Antibody Fv designs against ribosome-binding factor A

The site on bacterial ribosome-binding factor A posed a mixed chemical problem. A helix near the N terminus and the loops beside it placed arginines and lysine among tryptophan and smaller nonpolar side chains, so an antibody had to accommodate charge and hydrophobic surface within the same patch.

Target sequence: MGRKWIARVREEIKRRLSEILEFGTRDPRLELVTVMDVRISSDLNYATIYVSVTGREASEEEAIKVLNEHRGFFRSELAKRLTLRHTPELRFELDLVEKRARRIEEVLREEGSRNL

Starting Fv, heavy and light variable domains: VH: EVQLQESGPSLVKPSQTLSLTCSVTGDSVTRRLWSWIRKFPGNKLEYMGYIDNFGSTDYHPSLKSRISITRDTSKNQYYLQLNSVTTEDTATYYCASPGDGVWGAGTTVTVSS VL: DIVLTQSPATLSVTPGDSVSLSCRASQSVDSLLHWYQQKSHESPRLLIKYASTLESGIPSRFSGSGSGTDFTLSINSVETEDFGMYFCQQLEDDPFTFGGGTKLEIK

Predicted complex (target, then binder):
Amino acid sequence: MGRKWIARVREEIKRRLSEILEFGTRDPRLELVTVMDVRISSDLNYATIYVSVTGREASEEEAIKVLNEHRGFFRSELAKRLTLRHTPELRFELDLVEKRARRIEEVLREEGSRNL
Amino acid sequence: EVQLQESGPSLVKPSQTLSLTCSVTGDSVTRRLWSWIRKFPGNKLEYMGYIDNFGSTDYHPSLKSRISITRDTSKNQYYLQLNSVTTEDTATYYCASPGDGVWGAGTTVTVSS
Amino acid sequence: DIVLTQSPATLSVTPGDSVSLSCRASQSVDSLLHWYQQKSHESPRLLIKYASTLESGIPSRFSGSGSGTDFTLSINSVETEDFGMYFCQQLEDDPFTFGGGTKLEIK
């Protein structure tokens, strides 16, 4: 699919999830979460949401756990705000350069057979 | 099933604005890339532009100064406006979602005095 | 814009001949290329999607091949209903441009 349209889809998902995090939740554990980047599969079925979390590693781990435990909620809220035929399934990950590099290596070994 | 139907004038005078309507049934006008495409005498196809899910448009560079594609979600329609037409704009105009293989029947527009 | 160059512009054949139509892109479009047939007074008909996938309901004498910049539509044993215009279209990048077409006509 066209590169310009895919980029618009990624930016719209980023914008809408940022709105949901800021105005659509009341969980204080998510107040320090910022959406940094969105990656989308070519068939638009899956999206990885890279977030930054201000604070210690324990706060980061808890925020990611909360986000992923509630991924169905975020997908449902996103679907209300997007005008796509199909809203992608969501996965939340930390957006740290070193951590992403190691996770990419792990995904190519393990995660590539499951998702993306 | 998605169906597309073009409507509008068959004759337009030079320097006027060509306005066409595409009526969409079987899907929402907000759920796909909806395109305008024209076929010139001599069997040449030109991709004119699209309006996407978000209301964003992209136009062929040769038309960018005089084309507008818009939509009305309440009517489930999208529109073509082509300003300052000349006889060289005489063509059959199609609405389409070409990535999905869905085309309207086409409407022939003649630009003549 | 990605320019698609189709050749030949016209191809004159006798029914039963096998033919190949060329589409060349000015830059890689990977496999994001469709082939259409258009007969007089009809809308374009999708034949091949993504370079090589035959659209449902299209006869198996049609096939597509290629990737990157060089693409071929093949018709094995042309039938009388196959005469008309053939277009390629790329879907790699906006705007989704068409080739200039090849007219398949009876010799």
């Amino acid at each position: 699919m066209g590169r310009k349209w895919i980029a618009r889809v990624r930016e719209e998902i980023k914008r809408r999830l940022s709105e949901i995090l800021e105005f659509g939740t009341r969980d204080p554990r998510l107040e320090l979460v910022t959406v940094m980047d969105v990656r989308i599969s070519s068939d638009l079925n899956y999206a990885t949401i890279y977030v930054s979390v201000t604070g210690r590693e324990a706060s980061e781990e808890e925020a990611i756990k909360v986000l992923n435990e509630h991924r169905g909620f975020f997908r449902s809220e996103l679907a209300k705000r997007l005008t796509l035929r199909h809203t992608p399934e969501l996965r939340f990950e930390l957006d740290l350069v070193e951590k992403r590099a190691r996770r990419i290596e792990e995904v190519l070994r393990e995660e590539g057979s499951r998702n993306l | 099933e998605v169906q597309l139907q073009e409507s509008g004038p068959s004759l337009v005078k030079p320097s006027q604005t060509l306005s066409l309507t595409c009526s969409v049934t079987g899907d929402s006008v907000t759920r796909r890339l909806w395109s305008w495409i024209r076929k010139f005498p001599g069997n040449k196809l030109e991709y004119m532009g699209y309006i996407d899910n978000f209301g964003s448009t992209d136009y062929h560079p040769s038309l960018k100064s005089r084309i507008s594609i818009t939509r009305d979600t309440s009517k489930n329609q999208y529109y073509l406006q082509l300003n300052s037409v000349t006889t060289e704009d005489t063509a059959t105009y199609y609405c389409a979602s070409p990535g999905d293989g869905v085309w309207g029947a086409g409407t022939t527009v003649t630009v003549s005095s | 814009d990605i320019v698609l160059t189709q050749s030949p512009a016209t191809l004159s054949v006798t029914p039963g001949d096998s033919v190949s139509l060329s589409c060349r892109a000015s830059q890689s479009v990977d496999s994001l290329l469709h082939w259409y047939q258009q007969k007089s007074h009809e809308s374009p008909r999708l034949l091949i999607k993504y370079a090589s996938t035959l659209e449902s309901g299209i006869p198996s004498r049609f096939s597509g091949s290629g990737s990157g910049t060089d693409f071929t539509l093949s018709i094995n044993s042309v039938e009388t209903e196959d005469f008309g215009m053939y277009f390629c279209q790329q879907l790699e990048d906006d705007p989704f441009t068409f080739g200039g077409g090849t007219k398949l006509e009876i010799k």

Every structure, and every gain, loss or tie reported here, was a computational estimate rather than a measurement. Numbering runs sequentially along each chain, not by an antibody convention. Binder residues are marked heavy or light, and unmarked residues belong to the target. A script chose the edits, and each design was compared with the baseline, the best design up to that point. The starting Fv was the first baseline and could not be placed reliably on the target.

1. Heavy Y50F removed a hydroxyl from CDR-H2, where the tyrosine had no assignable contacts. The variant was predicted to perform worse than the baseline and was dropped. Its placement also stayed uncertain, so no particular interaction could account for the loss.

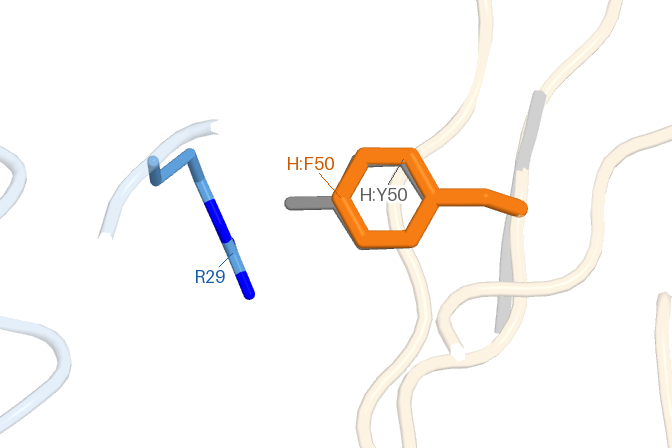
Heavy Y50F near target R29, with the earlier binder overlaid on the new pose, the old side chain gray, the new one orange and the target blue. Dashes in these pictures mark polar contacts in a single prediction; only those that persist from model to model count as bonds in the text.

2. Heavy F54N replaced a CDR-H2 aromatic ring, its partners unknown, with a small amide. With this edit the Fv was expected to bind more loosely, and the baseline stood. No dependable pose emerged, leaving the loss of nonpolar surface as only a possible cause.

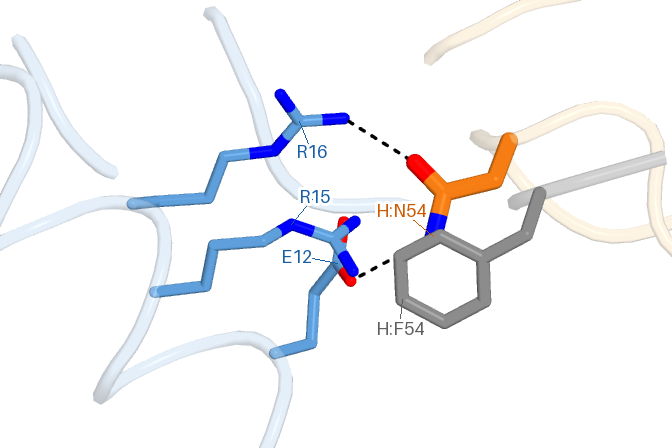
Heavy F54N near target E12, R15 and R16, with the earlier binder overlaid on the new pose.

3. Light D94S took a negative charge out of CDR-L3, again without known contacts. Versus the baseline, it was predicted to bind worse and was set aside. The complex remained unresolved, although giving up an acid could plausibly have weakened attraction to a basic site.

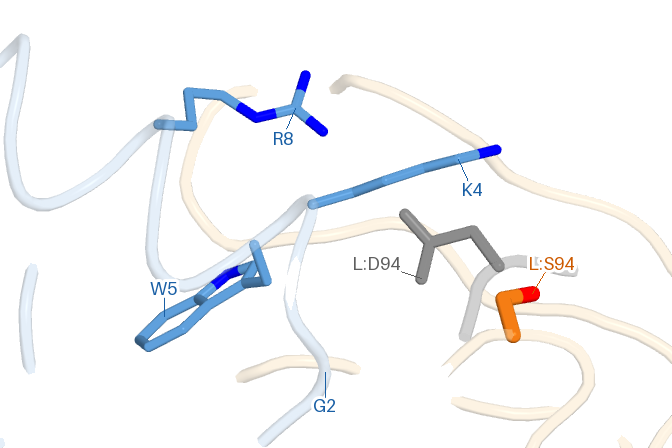
Light D94S with target G2, K4, W5 and R8.

4. Heavy F54R exchanged the same unplaced phenylalanine for a long, positive side chain. It was a predicted loss for binding and was not kept. There was still no trustworthy pose to explain why, but neither polar replacement had matched the ring.

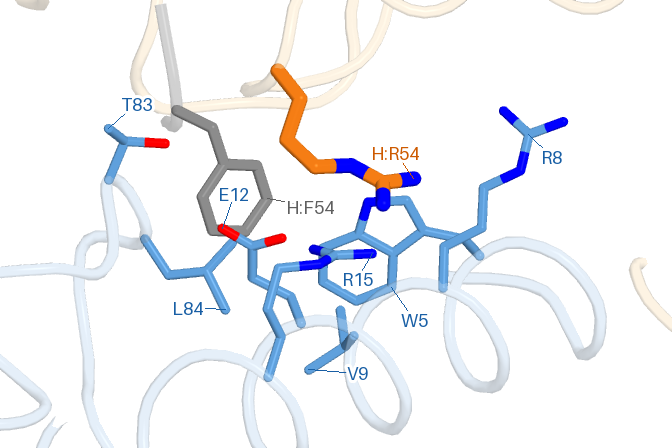
Heavy F54R with target W5, R8, V9, E12, R15, T83 and L84.

5. Heavy D58Y put an aromatic ring in place of a CDR-H2 aspartate with no established partner. Predicted binding suffered, and the starting Fv remained the baseline. Lost charge or added bulk might have been responsible, but the uncertain placement could not distinguish them.

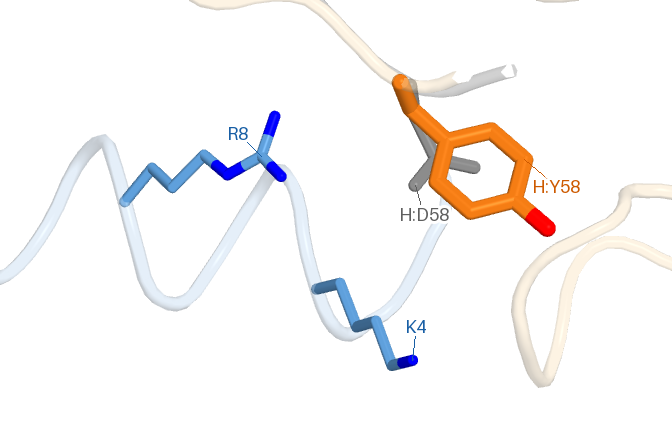
Heavy D58Y with target K4 and R8.

6. Heavy S56I replaced a small polar CDR-H2 residue, also without defined contacts, with a branched hydrocarbon. The variant was predicted to perform better and became the baseline. The Fv now took a well-defined pose, with heavy I56 resting against R8 on the target helix. Arginine has a hydrocarbon stem beneath its charged tip, and isoleucine probably offered it more surface to lean on than serine could.

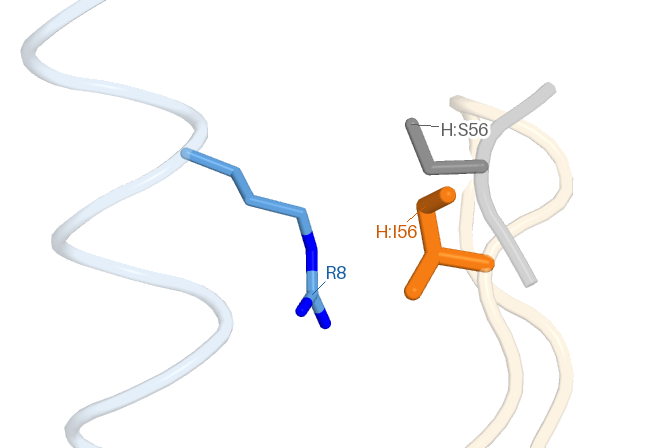
Heavy S56I with target R8.

7. Heavy Y50Q changed a tyrosine that, in the new baseline, hydrogen-bonded to R8. With glutamine there, the Fv was expected to bind about as before, and the baseline was retained. Heavy Q50 made no lasting target contact. Elsewhere, heavy D58 lost its salt bridge to K4, heavy N53 its hydrogen bond to the T83 backbone, and light L91 its contact with M1, while light D94 gained a salt bridge to K4. The tyrosine's bond appeared dispensable, perhaps because the interface could rearrange in compensation.

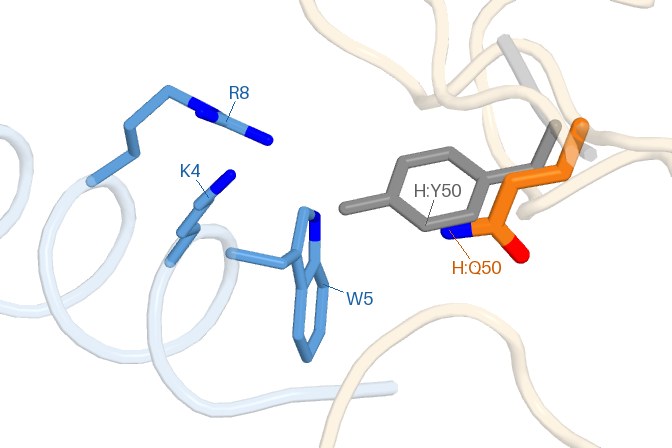
Heavy Y50Q with target K4, W5 and R8.

8. Heavy F54E put an acid in place of the ring that lay across W5, R8, V9 and E12. Versus the baseline, it was predicted to bind far worse and was discarded. The Fv no longer had a reliable placement. Glutamate probably could not cover this nonpolar stretch of helix, and repulsion from E12 may have added to the cost, despite the nearby R8.

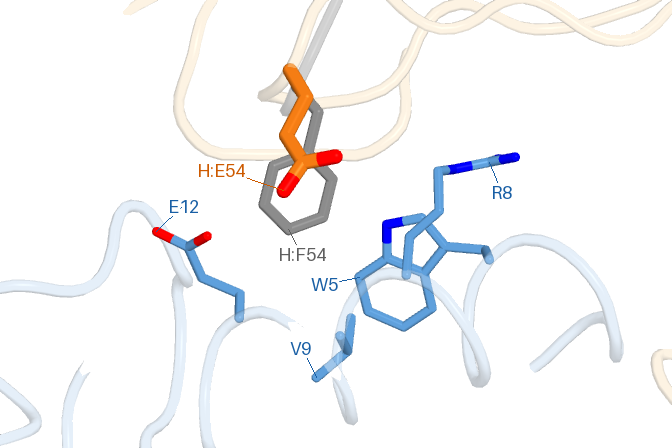
Heavy F54E with target W5, R8, V9 and E12, the variant overlaid on the earlier pose.

9. Light D93T replaced a CDR-L3 aspartate lying against R3 with a neutral, branched residue. This was a predicted loss for binding and was not carried forward. The pose became uncertain. Although the aspartate had formed no salt bridge, its charge may have helped hold the loop near the basic N terminus.

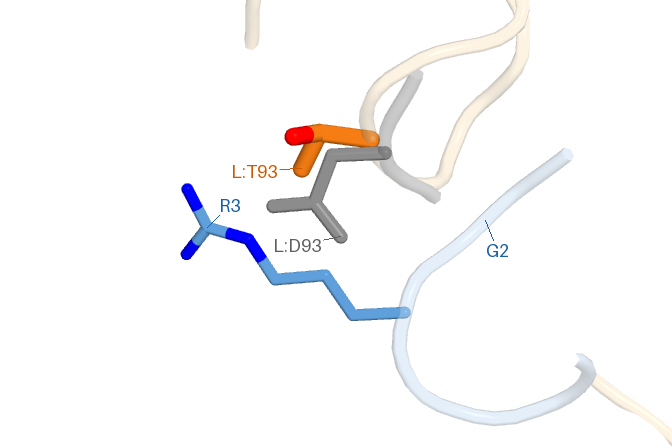
Light D93T with target G2 and R3.

10. Heavy N53R changed a CDR-H2 asparagine that hydrogen-bonded to W5 and to both the side chain and backbone of T83. Predicted binding suffered badly, and the edit was rejected. No convincing pose survived. The short amide had linked the helix to a neighboring loop, and arginine was probably too long to do so, besides bringing positive charge to a basic surface.

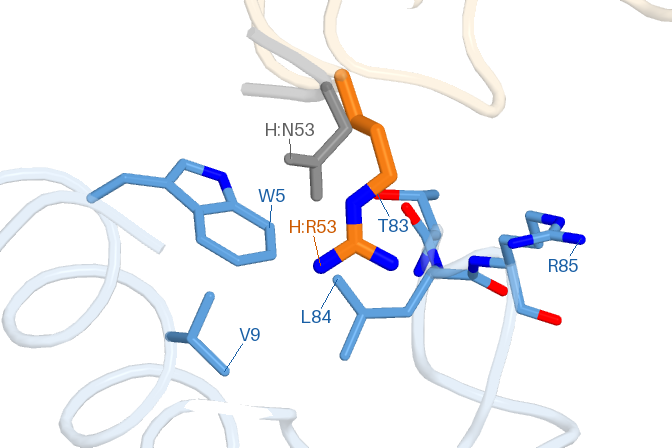
Heavy N53R with target W5, V9, T83, L84 and R85, the variant overlaid on the earlier pose.

11. Heavy F54I substituted a branched aliphatic side chain for the ring covering W5, R8, V9 and E12. The variant was predicted to perform far worse, so the baseline held. Its position on the target was again undefined. With asparagine, arginine, glutamate and isoleucine all falling short, hydrophobicity alone seemed insufficient, and the breadth and flatness of the ring probably mattered.

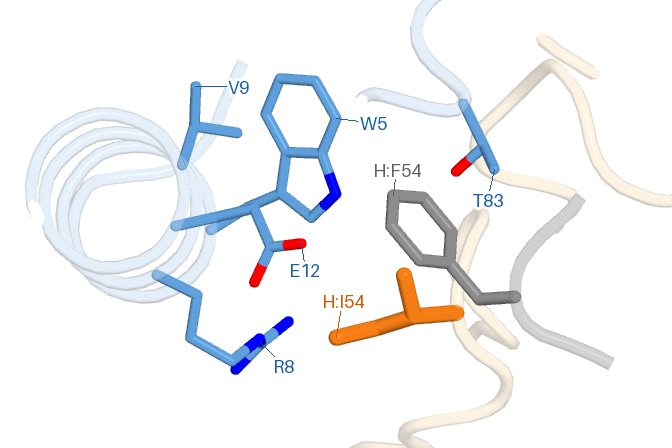
Heavy F54I with target W5, R8, V9, E12 and T83.

12. Light P95D replaced a CDR-L3 proline that had no persistent contact with the target. With aspartate there, the Fv was expected to bind far more tightly, and this design became the baseline, retaining heavy S56I. Light D95 made no lasting contact either, but its neighbor light D94 now lay against G2 and hydrogen-bonded to the backbone of R3 and K4. Light D93 eased away from R3, and heavy N53 lost its bond to the T83 backbone. Removing proline may have freed the loop to fit the target's N terminus, and the extra negative charge may also have helped; this edit did not separate the two effects.

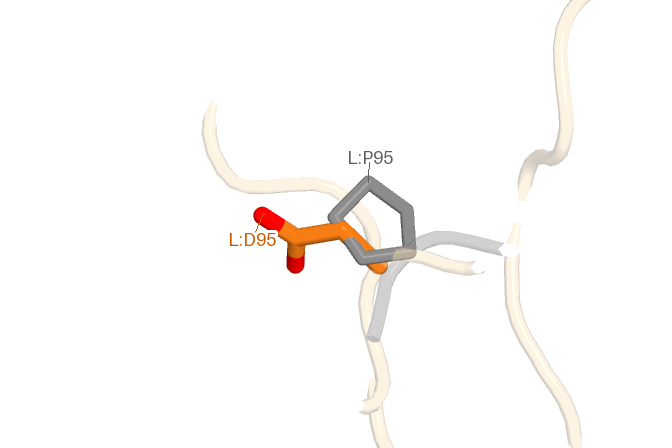
Light P95D, with no target residue close enough to be drawn.

13. Heavy D27E lengthened a CDR-H1 acid that only grazed R85. It was predicted to bind about as well as the baseline and was not adopted. Glutamate made the same marginal contact, suggesting that extra reach alone was of little use here.

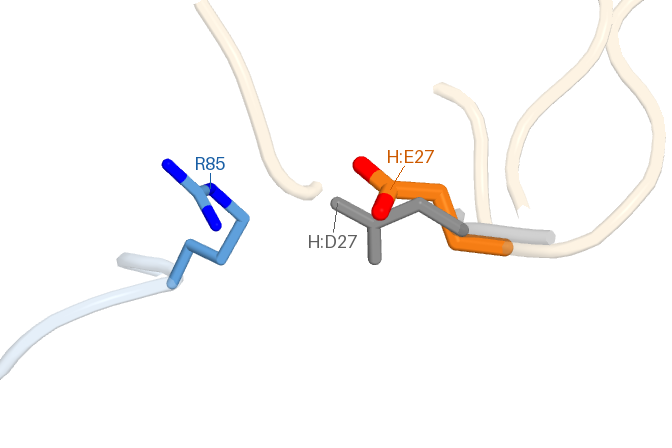
Heavy D27E with target R85.

14. Light D93E lengthened an aspartate that by now only brushed G2 and R3. The edit was predicted to be binding-neutral, and the baseline was unchanged. The contacts stayed faint. Together with the loss for threonine, this suggested that charge mattered more than length, although the two edits were made on different baselines.

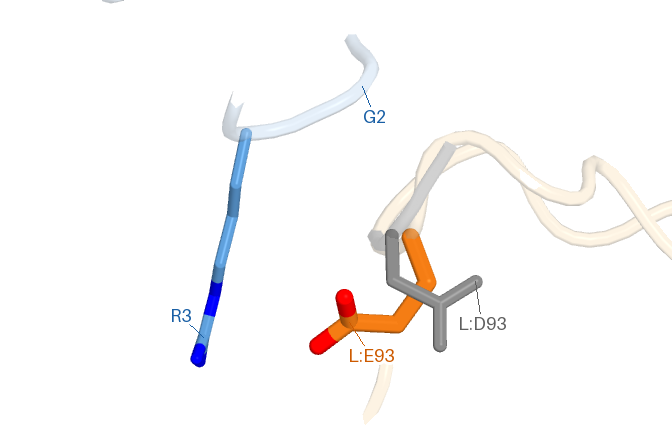
Light D93E with target G2 and R3.

15. Heavy D52N neutralized a CDR-H2 aspartate that sat against W5 and formed a salt bridge with R8. Predicted binding suffered severely, and the aspartate was kept. The variant could not be placed with confidence. Since asparagine is nearly the same size and shape, the result pointed to the charge pairing with R8 as a main anchor.

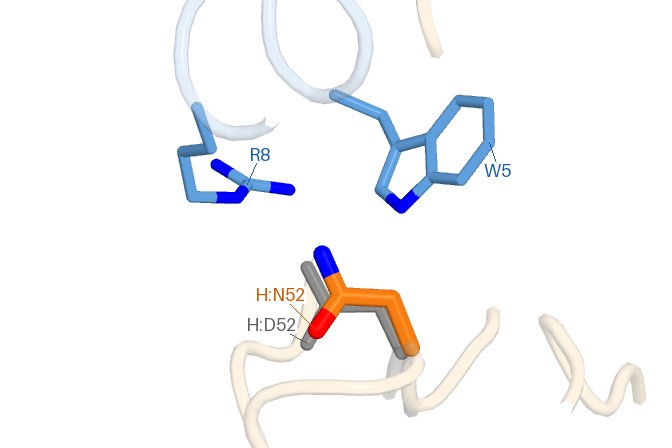
Heavy D52N with target W5 and R8, the variant overlaid on the earlier pose.

16. Light Y50F removed the hydroxyl from a CDR-L2 tyrosine that lay against S42 and D43 and hydrogen-bonded to the S42 backbone. The variant was predicted to perform on par with the baseline and was not taken up. Phenylalanine lost the hydrogen bond but still met both residues and also reached M1. The ring seemed sufficient for this loop.

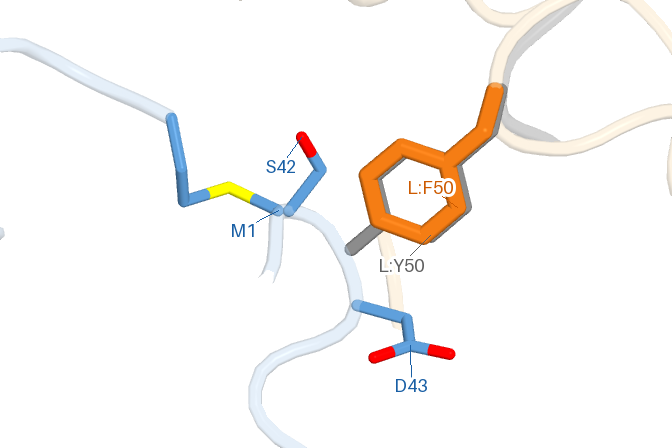
Light Y50F with target M1, S42 and D43.

17. Heavy R32D reversed the charge of a CDR-H1 arginine that pressed against R85, bringing like charges together. With this edit the Fv was expected to bind more tightly, and it became the baseline. Heavy D32 lay against W5 and R85 and hydrogen-bonded to the R85 backbone. Heavy D27 gained a salt bridge to R85, heavy W34 came into contact with it, and heavy N53 regained its bond to the T83 backbone, while heavy R31 lost a backbone-to-backbone bond with R85. Relieving repulsion and crowding probably let R85 settle among the surrounding residues, since heavy D32 did not itself form the salt bridge.

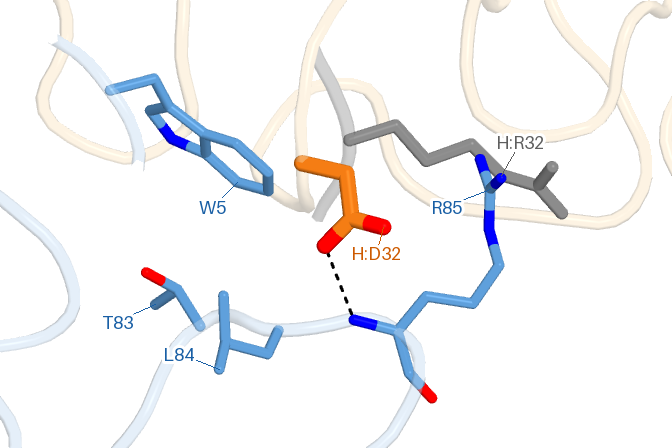
Heavy R32D with target W5, T83, L84 and R85.

The best design overall carried heavy R32D/S56I and light P95D. It had a confidently modelled interface and was predicted to bind far better than the starting Fv.

Final sequence: VH: EVQLQESGPSLVKPSQTLSLTCSVTGDSVTRDLWSWIRKFPGNKLEYMGYIDNFGITDYHPSLKSRISITRDTSKNQYYLQLNSVTTEDTATYYCASPGDGVWGAGTTVTVSS VL: DIVLTQSPATLSVTPGDSVSLSCRASQSVDSLLHWYQQKSHESPRLLIKYASTLESGIPSRFSGSGSGTDFTLSINSVETEDFGMYFCQQLEDDDFTFGGGTKLEIK

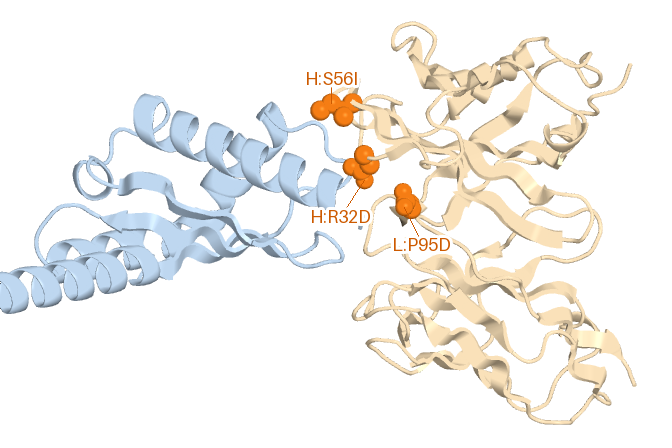
The final complex, with the target pale blue, the binder pale orange and the side chains that differ from the start as orange spheres.

The predictions favored a binder that gripped the helix around W5 and R8 with CDR-H2. That called for an acid at heavy 52 to pair with R8, a short amide at heavy 53 to link W5 and T83, a broad ring at heavy 54 over R8, V9 and E12, and a branched nonpolar side chain at heavy 56 against R8. An acid at heavy 58 paired with K4.

On either side, acidic surroundings were favored. R85 formed salt bridges with heavy D27 and heavy D100, the latter never varied, and was better accommodated by aspartate than arginine at heavy 32. The N terminus was held by CDR-L3, with light E92 pairing with R3, light D94 bonding to the backbone from R3 to W5, either acid at light 93, and aspartate in place of proline at light 95.

The predictions argued against neutralizing these tested acids, placing arginine at heavy 32 or 53, and giving up the ring at heavy 54, even for an acid or another hydrophobic residue. Lengthening the peripheral acids or removing the hydroxyl of light Y50 brought no predicted gain.